User: The target is an arsenate reductase (glutaredoxin) from a Poribacteria bacterium, and the binder is a 63-residue minibinder.

Target: MAKDWTLYHNPGCSKSRAAMAYLTDEGIDVDVVEYLDAPPTEGDIRNLLGKLGLAVRDIIRDGEDEYDEAGLGDETLSDGALIAAIVKQPILLQRPIIVRGDSAVIGRPTETIDDLR

Starting design: SHRRFRIYVDEEPEKYIYFRIEVDGRYVYALYFKKDDRLVFYSSEGVSEELVRAVRRVIERLR

How does the binder sit?

Advisor: The prediction gives it no reliable placement on the target. All structures and outcomes here are computed, not measured.

User: Binder Asp10, in the first strand, therefore has no defined contacts. What's the predicted outcome of aspartate 10 to valine?

Advisor: An improvement, making this the best design so far. Val10 rests against target Arg17. Valine favors strands, which may help steady this edge.

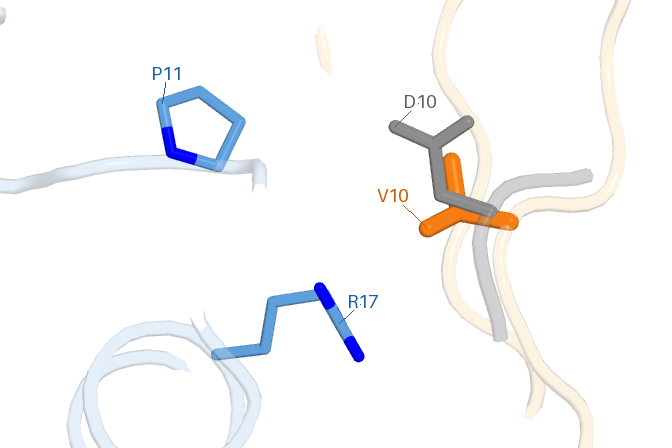
Aspartate 10 to valine near target Pro11 and Arg17, with the old side chain gray, the new orange and target residues blue. Only one of the repeated predictions is pictured each time, with dashes for its possible hydrogen bonds; the text counts only contacts that most of the models share.

User: Binder Glu11 lies against target Arg17 and forms a salt bridge with it. Does glutamate 11 to tyrosine sacrifice predicted binding strength?

Advisor: Yes, heavily, and the mutant has no reliable placement. The charge pair is gone, though that alone need not be the cause.

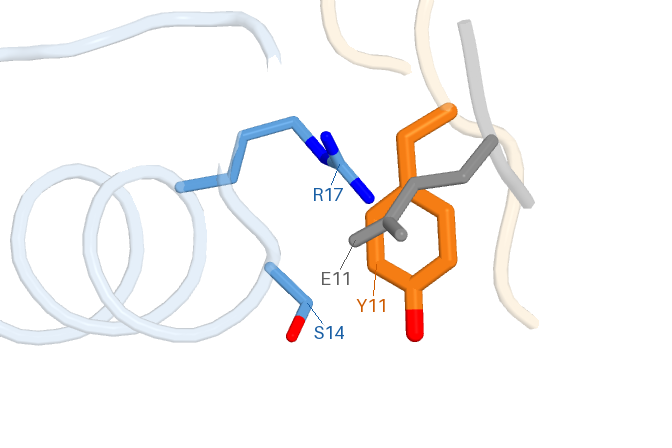
Glutamate 11 to tyrosine, with target Ser14 and Arg17.

User: Binder Phe33, in the third strand, covers Ala21, Thr24 and Asp25 on a target helix. Is predicted binding enhanced by phenylalanine 33 to histidine?

Advisor: No, greatly diminished, with no dependable pose. A smaller, polar ring probably covers this patch poorly.

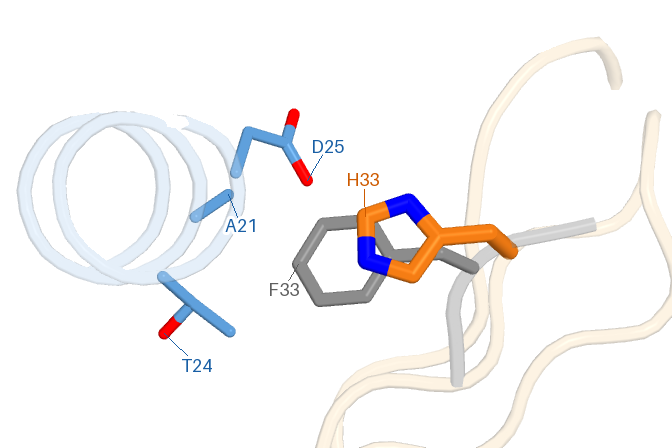
Phenylalanine 33 to histidine, with target Ala21, Thr24 and Asp25.

User: Nearby, binder Leu31 touches target Met20, Ala21 and Thr24. Does leucine 31 to threonine weaken or strengthen predicted binding?

Advisor: Neither; it's steady, and leucine stays. Thr31 reaches only Ala21. Elsewhere, binder Glu12 takes over the Arg17 salt bridge and binder Tyr8 replaces Tyr29 against target Pro11, so rearrangement may compensate.

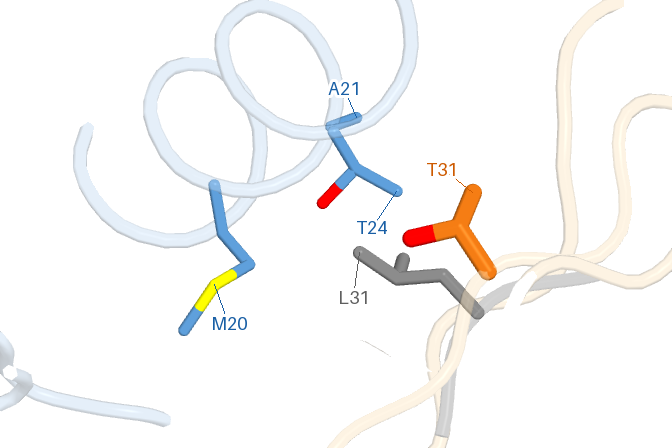
Leucine 31 to threonine, with target Met20, Ala21 and Thr24.

User: With those same Leu31 contacts at stake, is the binder improved by leucine 31 to methionine?

Advisor: It appears not; predicted binding worsens sharply and the placement becomes uncertain. The longer, flexible side chain may fit badly against the helix.

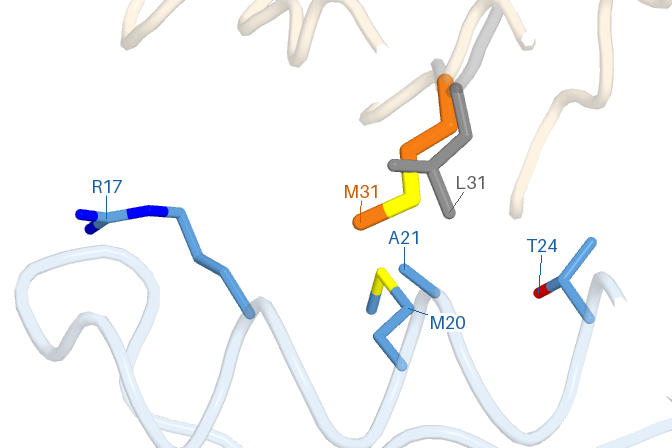
Leucine 31 to methionine, with target Arg17, Met20, Ala21 and Thr24.

User: Binder Tyr18, in the second strand, hydrogen-bonds to target His9 and lies against Arg17 and Met20. Characterise the outcome of tyrosine 18 to lysine.

Advisor: Severely impaired predicted binding, without a settled pose. Lysine lacks the ring and hydroxyl, and its positive charge may repel Arg17.

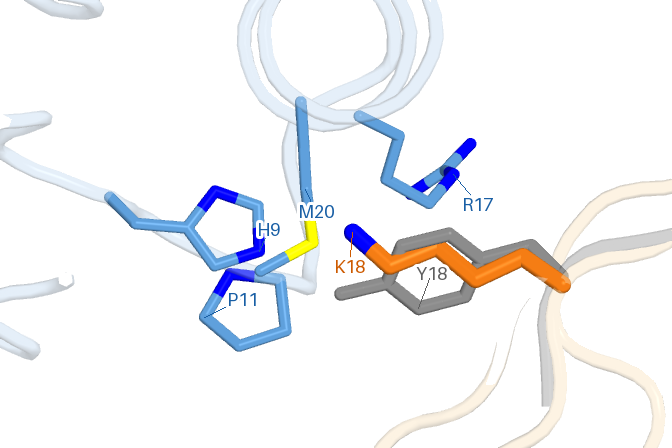
Tyrosine 18 to lysine, laid onto the earlier design's pose, with target His9, Pro11, Arg17 and Met20.

User: Back at binder Phe33, over target Ala21, Thr24 and Asp25, what's the predicted outcome of phenylalanine 33 to leucine?

Advisor: A reduction. Leu33 keeps Thr24 and Asp25 but misses Ala21. Binder Arg38 loses its salt bridge to Asp25, which binder Asp36 now approaches, and binder Tyr29 loses its hydrogen bond to target Glu34. The ring may help position the whole sheet.

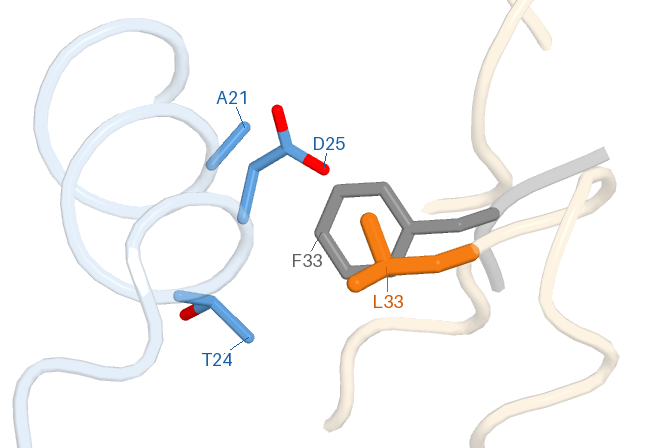
Phenylalanine 33 to leucine, with target Ala21, Thr24 and Asp25.

User: Binder Leu31 still meets target Met20, Ala21 and Thr24. Does leucine 31 to isoleucine sacrifice predicted strength?

Advisor: Yes, strength drops. Ile31 keeps Met20 and Ala21 but not Thr24. Threonine lost that contact harmlessly, so the contacts don't explain this.

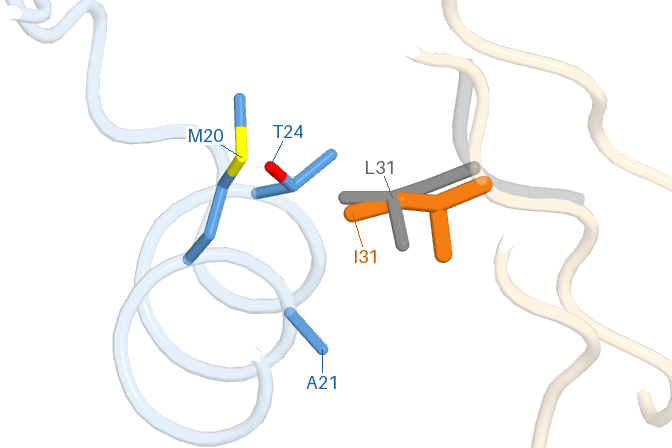
Leucine 31 to isoleucine, with target Met20, Ala21 and Thr24.

User: Is predicted binding enhanced by phenylalanine 33 to valine, where the ring spans target Ala21, Thr24 and Asp25?

Advisor: No, much diminished, and no clear pose emerges. Valine is probably too short to cover that surface.

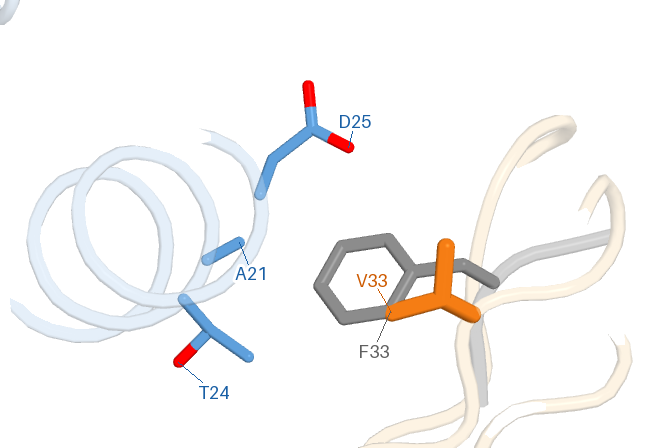
Phenylalanine 33 to valine, with target Ala21, Thr24 and Asp25.

User: Binder Tyr42, in a loop, touches target Met20, Thr24, Val30 and Val32 and hydrogen-bonds to Thr24. Does tyrosine 42 to glutamine weaken or strengthen predicted binding?

Advisor: It strengthens it, and Gln42 joins Val10 in the best design so far. It keeps Met20, Val30 and the Thr24 bond, and adds hydrogen bonds to the target backbone at Ile28 and Val30. An amide that both donates and accepts likely suits that exposed backbone. Binder Arg20 also pairs with target Glu34, while Leu31 leaves Met20 and Phe33 leaves Ala21.

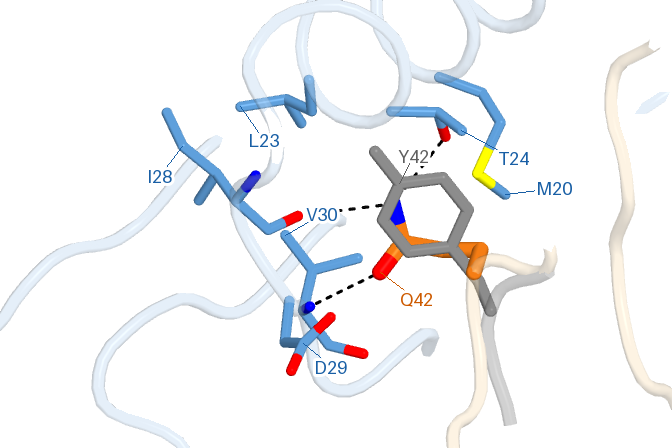
Tyrosine 42 to glutamine, the old binder laid onto the new pose, with target Met20, Leu23, Thr24, Ile28, Asp29 and Val30.

User: Binder Phe33 now touches target Thr24 and Asp25. Is the binder improved by phenylalanine 33 to tyrosine?

Advisor: It appears not; predicted binding falls steeply and the pose is undetermined. There may be no room or partner for the added hydroxyl.

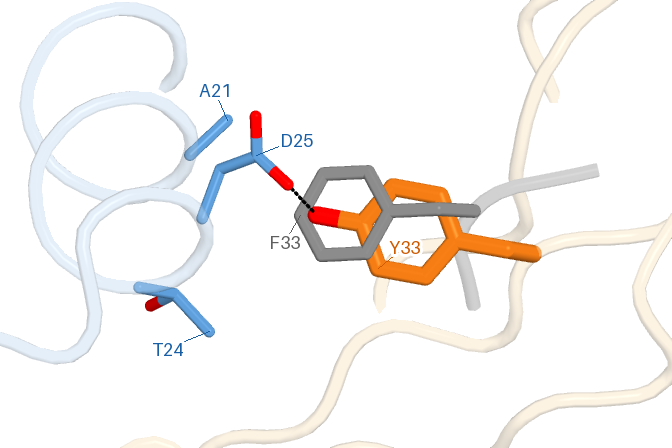
Phenylalanine 33 to tyrosine, with target Ala21, Thr24 and Asp25.

User: Binder Glu11 still lies against target Arg17 in a salt bridge. Characterise the outcome of glutamate 11 to tryptophan.

Advisor: Greatly improved predicted binding, so Trp11 enters the best design so far. It has no consistent target contact itself. Instead, binder Glu12 pairs with Arg17, and binder Tyr8 and Tyr18 meet target Pro11. The benefit seems indirect, and the contacts don't explain why tyrosine fared so differently in the earlier design.

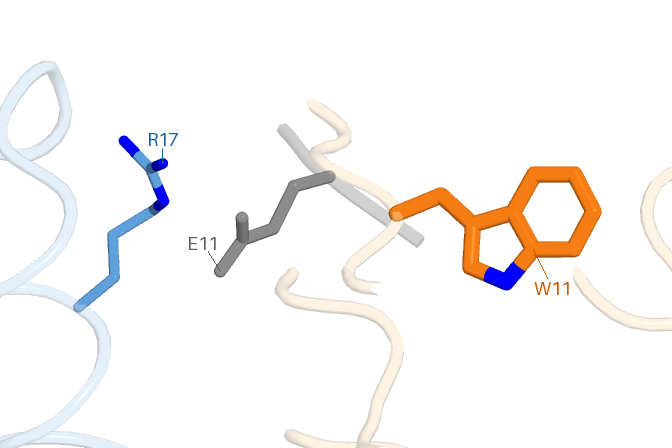
Glutamate 11 to tryptophan, with target Arg17.

User: Binder Arg4, in a loop, makes no lasting target contact. What's the predicted outcome of arginine 4 to glycine?

Advisor: No meaningful shift, so arginine stays. Gly4 is likewise out of contact, which probably explains it.

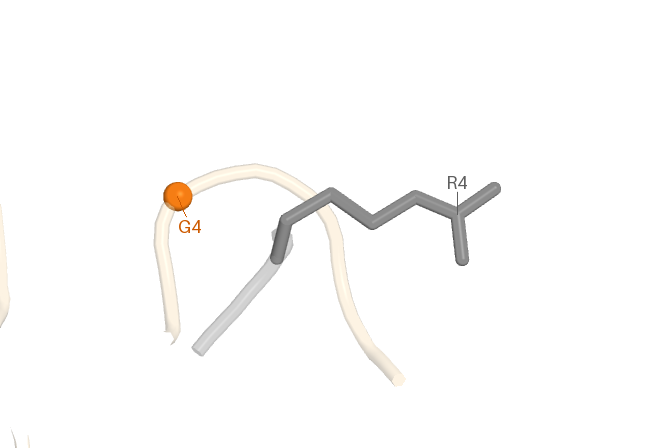
Arginine 4 to glycine, with no target residue close enough to draw.

User: Binder Leu31 now rests on target Ala21 and Thr24. Does leucine 31 to valine sacrifice predicted strength?

Advisor: No, strength is preserved, though the mutation isn't adopted. Val31 keeps both contacts, so a compact side chain seems sufficient, even with binder Asp36 nearing target Asp25 and Tyr18 leaving target Pro11.

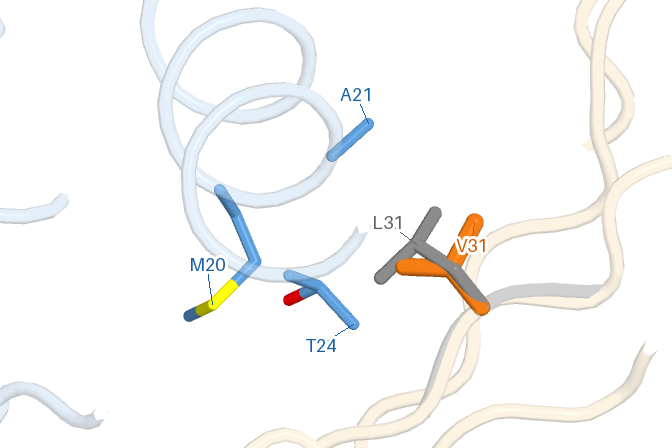
Leucine 31 to valine, with target Met20, Ala21 and Thr24.

User: In this design, binder Phe33 touches target Ala21 and Asp25. Is predicted binding enhanced by phenylalanine 33 to leucine here?

Advisor: No, strongly diminished. Leu33 retains only Asp25, again suggesting that leucine cannot match the ring's broad, flat surface.

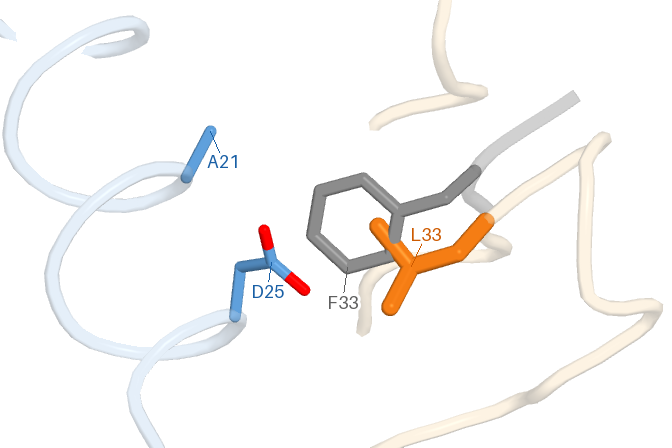
Phenylalanine 33 to leucine, with target Ala21 and Asp25.

User: Binder Arg38, in the fourth strand, forms a salt bridge with target Asp25. Does arginine 38 to aspartate weaken or strengthen predicted binding?

Advisor: It weakens it drastically, leaving no trustworthy pose. Reversing the charge likely turns attraction into repulsion.

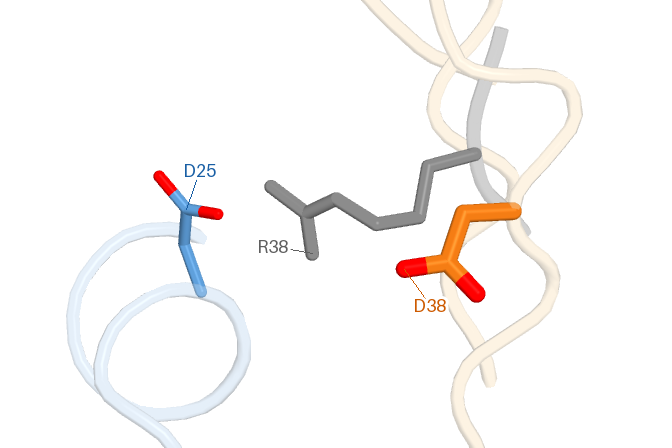
Arginine 38 to aspartate, with target Asp25.

User: Binder Tyr29, in the third strand, touches target His9, Met20 and Val32 and hydrogen-bonds to Glu34. Is the binder improved by tyrosine 29 to phenylalanine?

Advisor: It appears not; predicted binding is much worse. Phe29 touches all four residues but cannot make the hydrogen bond. Binder Trp11 reaches target Arg17, but Val10 and Glu12 let go of it, and Tyr8 leaves target Pro11. The hydroxyl probably anchors this side of the interface.

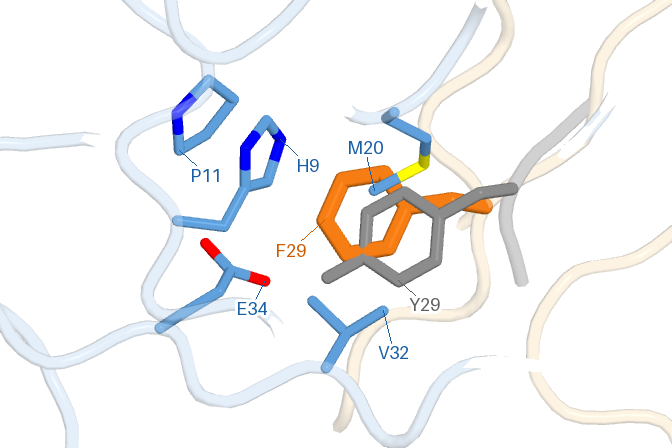
Tyrosine 29 to phenylalanine, with target His9, Pro11, Met20, Val32 and Glu34.

User: Which design is best overall, and what does this target want?

Advisor: The best carries Val10, Trp11 and Gln42. It is predicted to bind far better than the start, with a confidently modelled interface.

Final design: SHRRFRIYVVWEPEKYIYFRIEVDGRYVYALYFKKDDRLVFQSSEGVSEELVRAVRRVIERLR

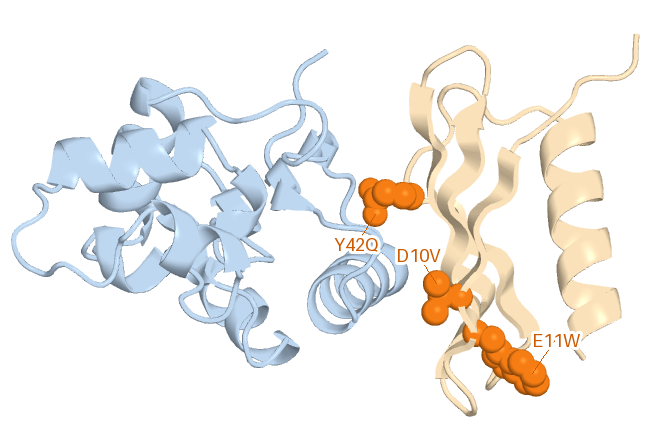
The whole final complex, target pale blue and binder pale orange, with side chains that differ from the start as orange spheres.

The predictions favor a binder sheet laid over the target helix from Arg17 to Asp25 and its neighboring strands and loops. They favor tyrosines at binder 18 and 29, whose rings meet target Met20 and whose hydroxyls can bond to His9 and Glu34. They also favor phenylalanine at 33 over Ala21 and Asp25, and glutamine at 42 for Thr24 and the loop backbone. Valine at 10 and tryptophan at 11 help, the latter apparently indirectly.

Opposite charges line the interface: binder Arg38 with target Asp25, binder Glu12 with target Arg17, and binder Arg20 with target Glu34 and Asp37, though only Arg38 was tested by mutation.

Position 31 accepts leucine, valine or threonine, while methionine and isoleucine are disfavored. The predictions also argue against tyrosine at 11, lysine at 18, losing the hydroxyl at 29, a negative charge at 38, and histidine, leucine, valine or tyrosine at 33.